Q: A helix of the target, Thiamine S protein from Methanomicrobiaceae, presents a phenylalanine ring to a nanobody binder.

The target sequence is: MRIKIKFYARFQEYFGSEIIKEIDNNSTDTLKSIAKSVTEDNPEGQAFIFDDAGNFYDYVILMKNGERIYSDDADEISAEDGDEIRIFPPVSGG

The starting nanobody is: EVQLVESGGGVVQPGGSLRLSCVASRISQVVLVMAWYRQTPGNQRDWLATISLKGSTSYADSVKGRFTVSRDNAKNTVYLQMNSLRPEDTALYYCRDGMQGYWGQGTLVTVSS

Here is the predicted structure of the unmutated complex.
């Protein structure tokens, strides 16, 4: 299966705007495990998304196919072929 | 715009400890995420540790177990406690606002016998 991961704002500095991830069709990967996989080669950037316990920071905003996914649910949602995952930092309240 | 000022650098012997501070000013709100970096001459800045507003943390493998990041939100200040210092920790240390990307001026740490 083929998953598209898009990064926004400061996260693009570390990962670029888009990564295409190809996963075995038999995979049970979750949104959380996919996000960890695509960010693991950049520890600095990964450290702005995940804490050392392996959880998304509370300020990270996730969307799957245009719908908001809360970080607590990301470990329970499986990826599907053609999914688009968007990962945002918070907007500054200025 | 935010202004970041690091302090607490100095000269210590191997095995020693230092505590660095990073004060954020000229900001109407608490900084959401802050990170510490260090730089040696001729090299890029290396990420060391990140701390969120709520105190969740992440560390580079090279410093995990020796360095601790913490914050005092009432003072808009982030700290880096450095223990068991080694000569290779000699560097200019910077804090960075992780959302807006602003850097401080740096504070020098020298570890030598």
């Amino acid at each position: 299966m083929r998953i598209k991961i898009k990064f926004y704002a400061r996260f693009q500095e570390y990962f670029g705007s888009e990564i295409i991830k190809e996963i075995d069709n038999n995979s049970t990967d979750t949104l959380k495990s996919i996000a960890k996989s695509v960010t693991e080669d950049n520890p600095e950037g990964q450290a702005f998304i995940f804490d050392d316990a392996g959880n998304f920071y509370d300020y990270v905003i996730l969307m799957k196919n245009g719908e908001r996914i809360y970080s607590d649910d990301a470990d329970e949602i499986s990826a599907e072929d053609g999914d688009e995952i968007r990962i945002f930092p918070p907007v500054s309240g200025g | 715009e935010v202004q970041l000022v690091e302090s607490g650098g100095g000269v210590v012997q191997p095995g020693g400890s230092l505590r660095l501070s990073c004060v954020a000013s000229r900001i109407s709100q608490v900084v959401l995420v802050m990170a510490w970096y260090r730089q040696t001459p001729g090299n890029q800045r290396d990420w060391l540790a990140t701390i969120s507003l709520k105190g969740s943390t992440s560390y580079a493998d090279s410093v995990k177990g020796r360095f601790t990041v913490s914050r005092d939100n009432a003072k808009n200040t982030v700290y880096l406690q450095m223990n068991s210092l080694r000569p290779e920790d000699t560097a200019l240390y910077y804090c960075r606002d992780g959302m807006q990307g602003y850097w401080g001026q740096g504070t020098l740490v020298t570890v030598s016998s």

With each chain numbered sequentially, not by an antibody scheme, how do they meet?

A: That ring, target Phe48, lies against binder Val33, Ala35 and Thr50. The binder's CDR2 loop runs along target Asp51, Asp52, Tyr57 and Asp58, while CDR3 reaches target Arg10, Glu13, Tyr14 and Pro90. However plausible they seem, all structures and binding effects here are computed, not measured.

Q: Is binder Ser58 to Arg a gain-of-affinity substitution?

A: No, predicted affinity is about unchanged. In CDR2, serine rests against target Ala47 and Asp51 and hydrogen bonds to Asp52. Arginine touches all three but bonds instead to target Gln46 and the Phe50 backbone, apparently an even trade. The starting design remains the incumbent, the best so far, on which each candidate is built.

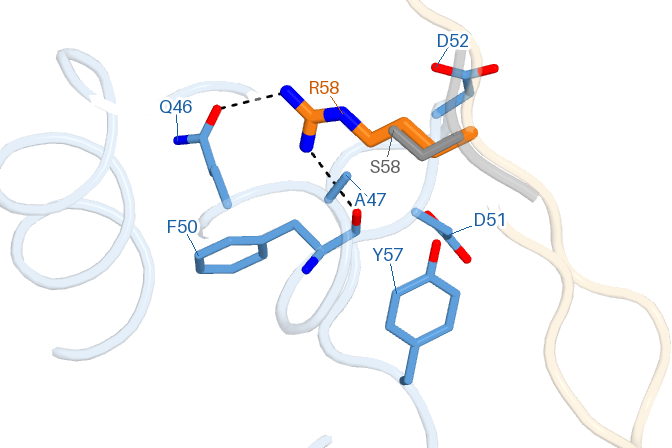
Binder Ser58 to Arg near target Gln46, Ala47 and Asp52, with the old side chain gray, the new one orange and target residues blue. Throughout, dashed lines are the polar contacts of just the one model drawn; the description keeps to bonds found in a majority of the models.

Q: What is the expected affinity change for binder Gly98 to Ser?

A: A decrease. This CDR3 glycine only grazes target Arg10 and Phe48, and the serine candidate cannot be placed reliably. A small polar hydroxyl may be a poor neighbour for the ring.

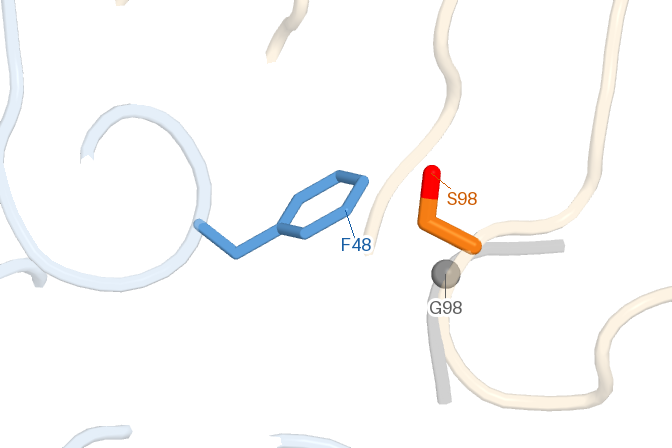
Binder Gly98 to Ser beside target Phe48.

Q: If the incumbent acquires Ser56 to Ile, which way does binding move?

A: Downward, the predictions suggest. The CDR2 serine fits against target Asp51 and Tyr57, whereas isoleucine leaves the binding arrangement uncertain. Perhaps a branched hydrocarbon is too bulky beside that acid and ring.

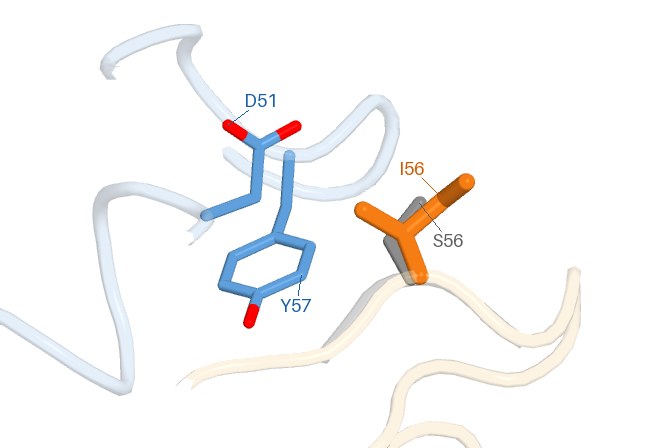
Binder Ser56 to Ile beside target Asp51 and Tyr57.

Q: Is the Gly101 to Ser candidate worse at binding than the incumbent?

A: No, it is predicted to be equivalent, and is not kept. Either residue at this CDR3 position just brushes target Arg10. Binder Gln100 gains a backbone hydrogen bond to that arginine, without evident benefit.

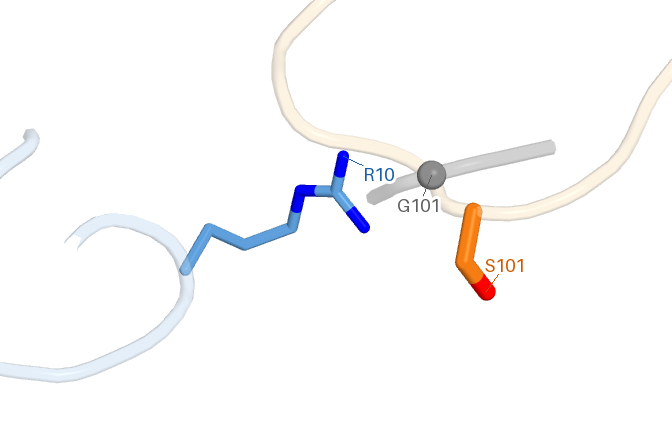
Binder Gly101 to Ser near target Arg10.

Q: Does binder Gln29 to Ser weaken binding?

A: No, modelled binding looks unaffected, and the incumbent stays. The CDR1 glutamine hardly reaches target Gly94 and serine has no lasting contact, so the position seems peripheral. Elsewhere, the backbone of binder Met99 picks up a hydrogen bond to target Arg10.

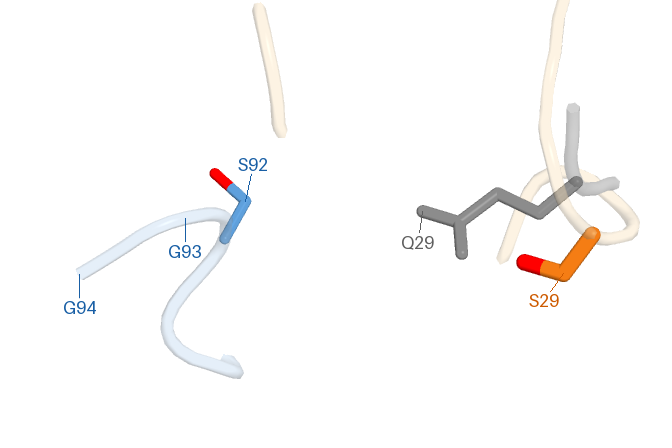
Binder Gln29 to Ser with target Ser92, Gly93 and Gly94.

Q: Is binder Ser58 to Val a gain-of-affinity substitution?

A: No, computed affinity stays level, so serine remains. Valine keeps the contact with target Ala47 but gives up Asp51 and the Asp52 hydrogen bond. Binder Ser52 and Ser56 also lose packing, while Met99 gains contact with target Phe48, which may compensate.

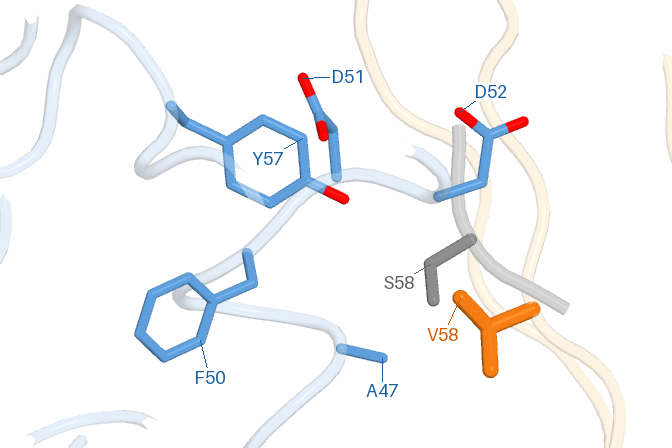
Binder Ser58 to Val near target Ala47, Asp51 and Asp52.

Q: What affinity change is expected for binder Thr50 to Gln?

A: A decrease. The CDR2 threonine lies against target Phe48, and no dependable complex emerges with glutamine. A longer polar side chain plausibly has trouble fitting there.

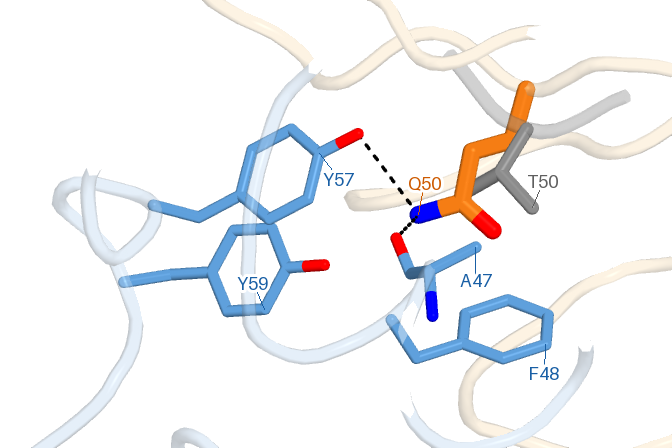
Binder Thr50 to Gln among target Ala47, Phe48, Tyr57 and Tyr59.

Q: Suppose the incumbent acquires Val33 to Leu. Where does binding go?

A: Most likely down, by prediction. Valine in CDR1 nestles against target Phe48 and Tyr59, while the leucine candidate's placement is unclear. Both are hydrophobic, so length or shape is the likelier problem.

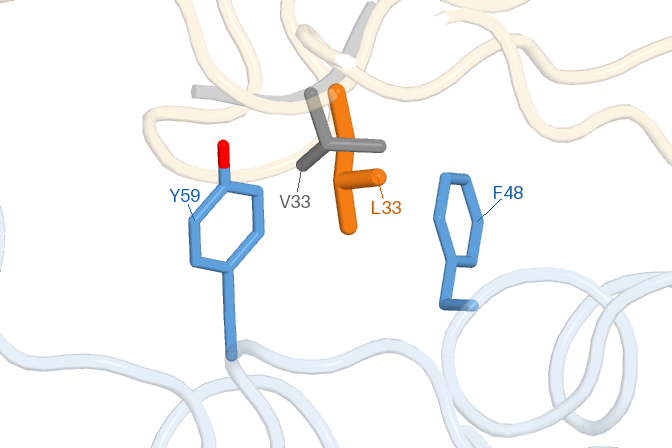
Binder Val33 to Leu beside target Phe48 and Tyr59.

Q: Is a candidate combining Ala35 to Asp, Ser56 to Met and Thr57 to Gly worse at binding than the incumbent?

A: Yes, it is predicted to be far worse. Originally, binder Ala35 in CDR1 touches target Phe48, Ser56 meets target Asp51 and Tyr57, and Thr57 bonds backbone to backbone with target Asp52. The candidate has no trustworthy structure. Charge beside the ring, added bulk or a looser backbone could each hurt, but their effects cannot be separated.

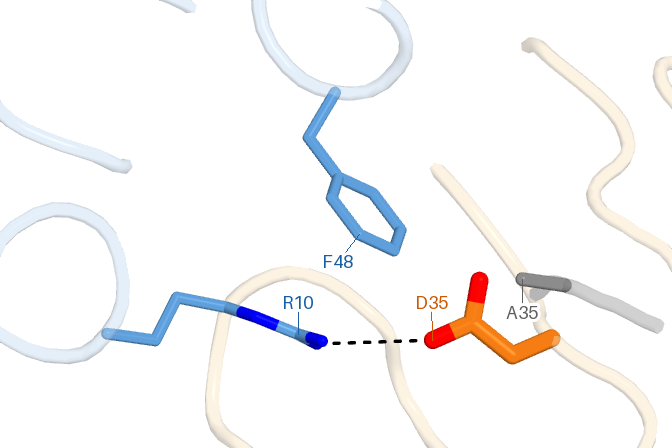
Binder Ala35 to Asp with target Arg10 and Phe48.

Q: Does binder Gly98 to Leu weaken binding?

A: No, it strengthens predicted binding, and this candidate becomes the incumbent. Where glycine scarcely made contact, leucine leans on target Phe48 and its backbone hydrogen bonds to target Arg10. Binder Met99 also reaches the ring, though Ala35 and Thr50 lose it and Leu32 slips from target Pro90. Given serine's result here, hydrophobic cover for the ring seems to be what helps.

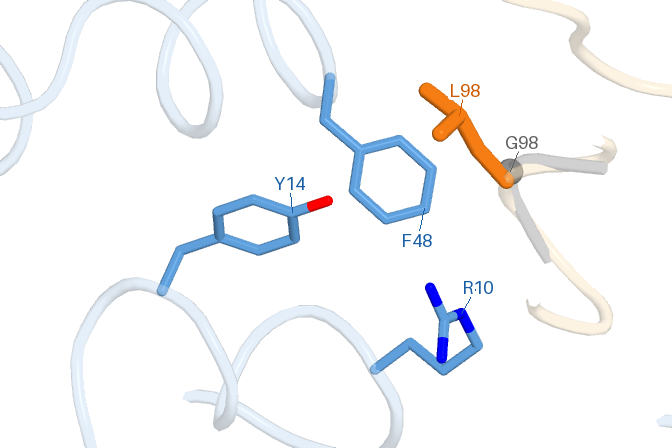
Binder Gly98 to Leu with target Arg10, Tyr14 and Phe48.

Q: Is binder Ser58 to Ala a gain-of-affinity substitution?

A: Yes, predicted affinity improves greatly, and Ala58 joins Leu98 in the incumbent. Alanine keeps the packing against target Ala47 and Asp51 and drops the hydrogen bond to Asp52. That bond may not repay the cost of stripping water from a hydroxyl, and alanine avoids the bulk of valine or arginine. The contacts alone do not explain so large a gain.

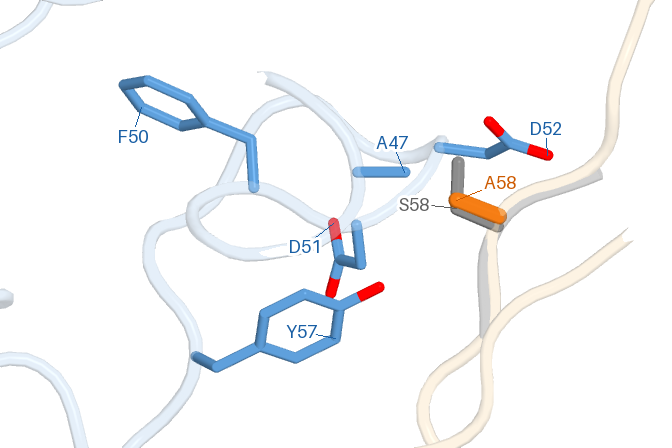
Binder Ser58 to Ala near target Ala47, Asp51 and Asp52.

Q: What is the expected affinity change for binder Val31 to Thr, Leu32 to Ile and Met99 to Ile together?

A: An increase, and all three are carried forward. In CDR1, position 31 has no stable contact either way, while Ile32 settles against target Tyr59 and Pro90, which leucine only skims. In CDR3, Ile99 keeps target Pro90, gives up Pro89, and touches Phe48 and Ser92. Backbone hydrogen bonding to target Arg10 shifts from binder Leu98 to Ile99 and Gln100. The isoleucines may fit more snugly, but no single substitution can take the credit.

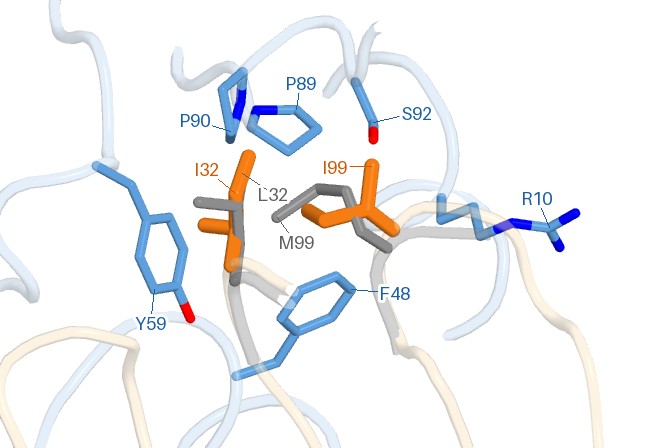
Binder Met99 to Ile and Leu32 to Ile with target Arg10, Phe48, Tyr59 and Pro90.

Q: If the incumbent takes on Lys54 to Thr, which direction does binding move?

A: Probably nowhere; the prediction stays flat, and lysine is retained. The CDR2 lysine forms a salt bridge with target Asp58, which threonine hardly reaches. Competition from water may make that charge pair worth little.

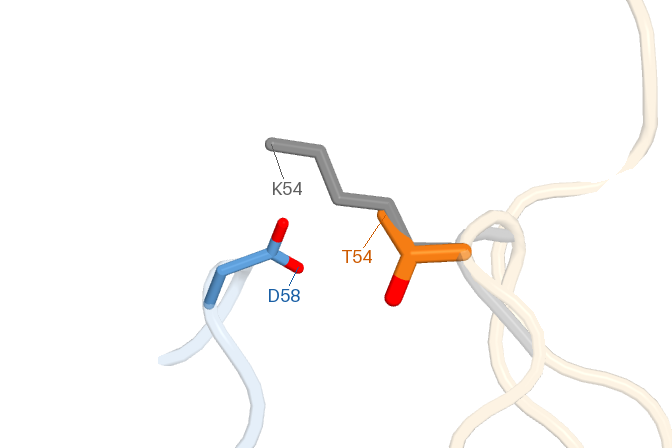
Binder Lys54 to Thr beside target Asp58.

Q: Is a candidate with Val33 to Leu, Ser56 to Pro and Ile99 to Phe a poorer binder than the incumbent?

A: Yes, much poorer as modelled. Binder Leu33 and Pro56 keep their predecessors' partners. Phe99 touches target Pro90, Val91 and Ser92 but loses Phe48 and Arg10. The backbone bond to that arginine also passes from binder Gln100 to Leu98, binder Arg96 loses its hydrogen bond to target Tyr14, and binder Thr50 leaves target Ala47. Leu33 is unfavorable alone in the starting design, but its share here is unknown.

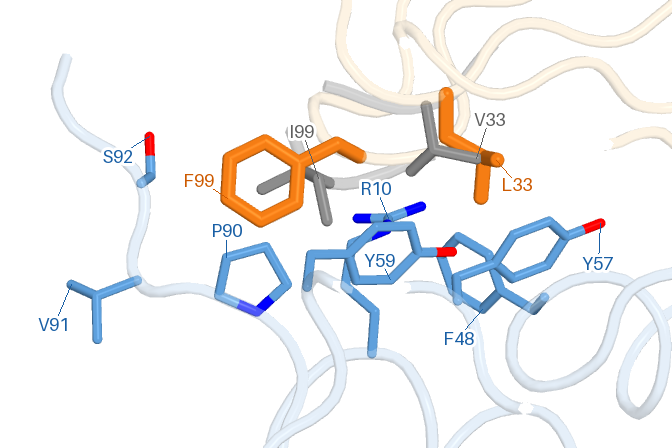
Binder Ile99 to Phe and Val33 to Leu with target Arg10, Phe48, Tyr59 and Pro90.

Q: Does binder Thr50 to Trp weaken binding?

A: Yes, severely, according to the predictions. Threonine now sits against target Ala47, and the tryptophan candidate finds no convincing placement. Together with glutamine's result, this suggests too little room for a large side chain.

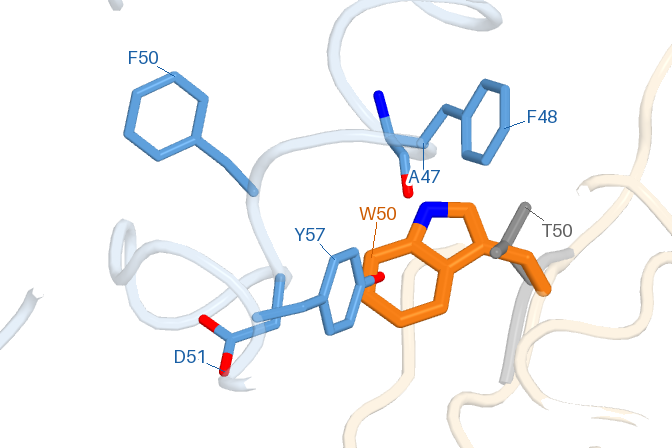
Binder Thr50 to Trp, laid onto the earlier design's pose, near target Ala47, Phe48 and Tyr57.

Q: Does binder Ala58 to Met bring a gain in affinity?

A: No, it reduces predicted affinity. Methionine keeps target Ala47 but trades Asp51 for Asp52. Binder Ser56 and Thr57 gain hydrogen bonds with target Asp52, yet binder Ile32, Lys54 and Ser56 lose packing against target Pro90, Asp58 and Tyr57, respectively. The longer side chain may nudge the nanobody out of position.

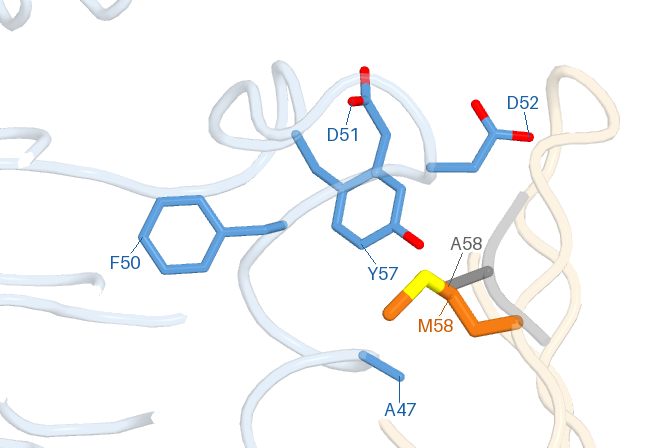
Binder Ala58 to Met near target Ala47, Asp51, Asp52 and Tyr57.

Q: What change in affinity is expected from binder Ile99 to Gln?

A: None to speak of, so isoleucine stays. Glutamine holds on to target Pro90 and loses the contacts with Arg10, Phe48 and Ser92. A new hydrogen bond to the backbone of target Val91 may make up the difference.

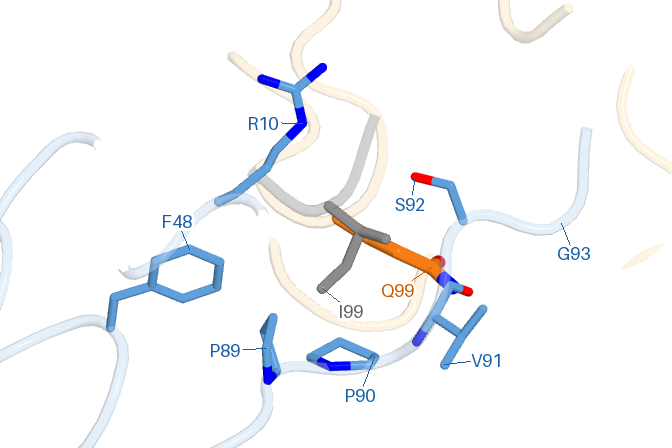
Binder Ile99 to Gln with target Phe48, Pro90, Val91 and Ser92.

Q: And if the incumbent acquires Ile99 to Tyr, which way does binding move?

A: Downward, as computed. Tyrosine also keeps target Pro90 and lets go of Arg10 and Phe48, while hydrogen bonding to the backbone of target Ser92. Since glutamine tolerates similar losses, the contacts do not settle the cause, though the rigid ring may fit less easily.

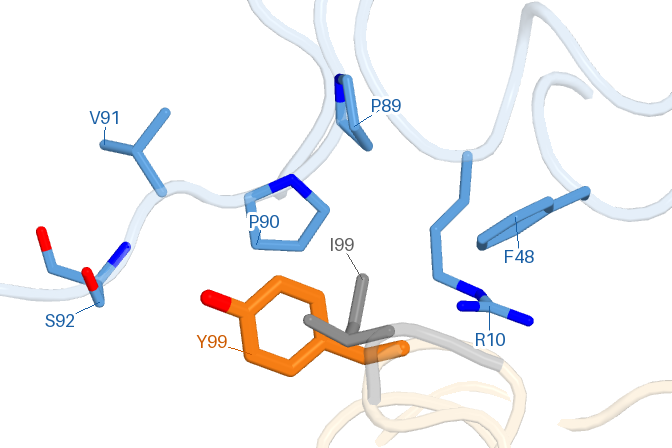
Binder Ile99 to Tyr with target Arg10, Phe48, Pro90 and Ser92.

Q: Is a candidate carrying Ile27 to Val, Thr50 to Ala and Tyr59 to Arg worse at binding than the incumbent?

A: Yes, far worse in the prediction. Binder position 27 in CDR1 has no persistent contact either way, and position 59 in CDR2 keeps its backbone hydrogen bond to target Asp52. Ala50 only grazes target Ala47 and Tyr57, where threonine rests on Ala47. Looser packing may contribute, but that substitution is not isolated.

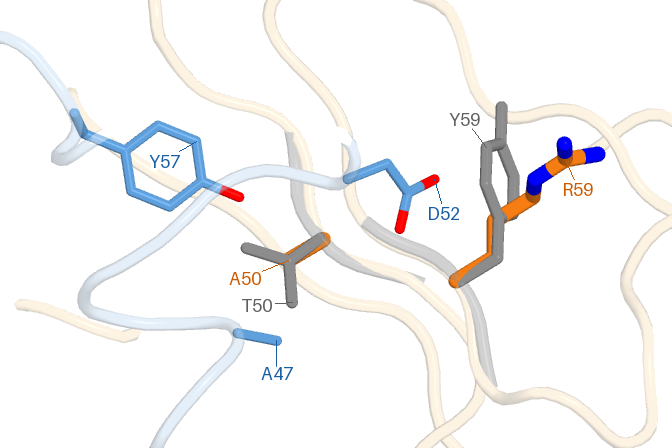
Binder Thr50 to Ala and Tyr59 to Arg with target Ala47, Asp52 and Tyr57.

Q: Which design comes out best overall?

A: The one carrying Val31 to Thr, Leu32 to Ile, Ser58 to Ala, Gly98 to Leu and Met99 to Ile. It is predicted to bind far better than the start, with a confidently modelled interface.

Its sequence is: EVQLVESGGGVVQPGGSLRLSCVASRISQVTIVMAWYRQTPGNQRDWLATISLKGSTAYADSVKGRFTVSRDNAKNTVYLQMNSLRPEDTALYYCRDLIQGYWGQGTLVTVSS

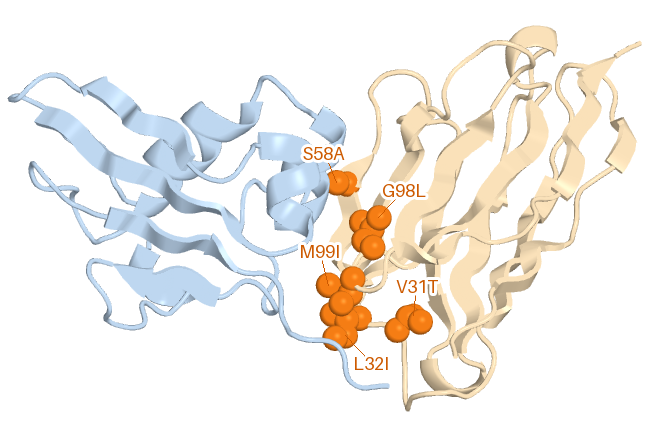
The whole final complex, with the target pale blue, the binder pale orange and side chains that differ from the start as orange spheres.

Q: What does this target want from a binder?

A: The predictions favor aliphatic side chains over target Phe48, Tyr59 and Pro90: leucine at binder position 98, valine at 33, and isoleucines at 32 and 99, although those two arrive in a group and glutamine serves about as well at 99. Against target Ala47, Asp51 and Tyr57 they favor small residues, namely binder Thr50, Ser56 and especially Ala58.

Around these, the favored design bonds its CDR3 backbone to target Arg10 and its CDR2 backbone to target Asp52, which also pairs with binder Lys64. Binder Arg96 engages target Glu13 and Tyr14, and binder Tyr37 and Trp47 meet target Glu44. These four side chains are never varied, so their importance is inferred from contacts alone.

The predictions argue against larger residues at binder positions 33, 50 and 56, methionine at 58, serine at 98 and an aromatic ring at 99. Overall, they favor a close fit of suitably sized side chains over extra hydrogen bonds.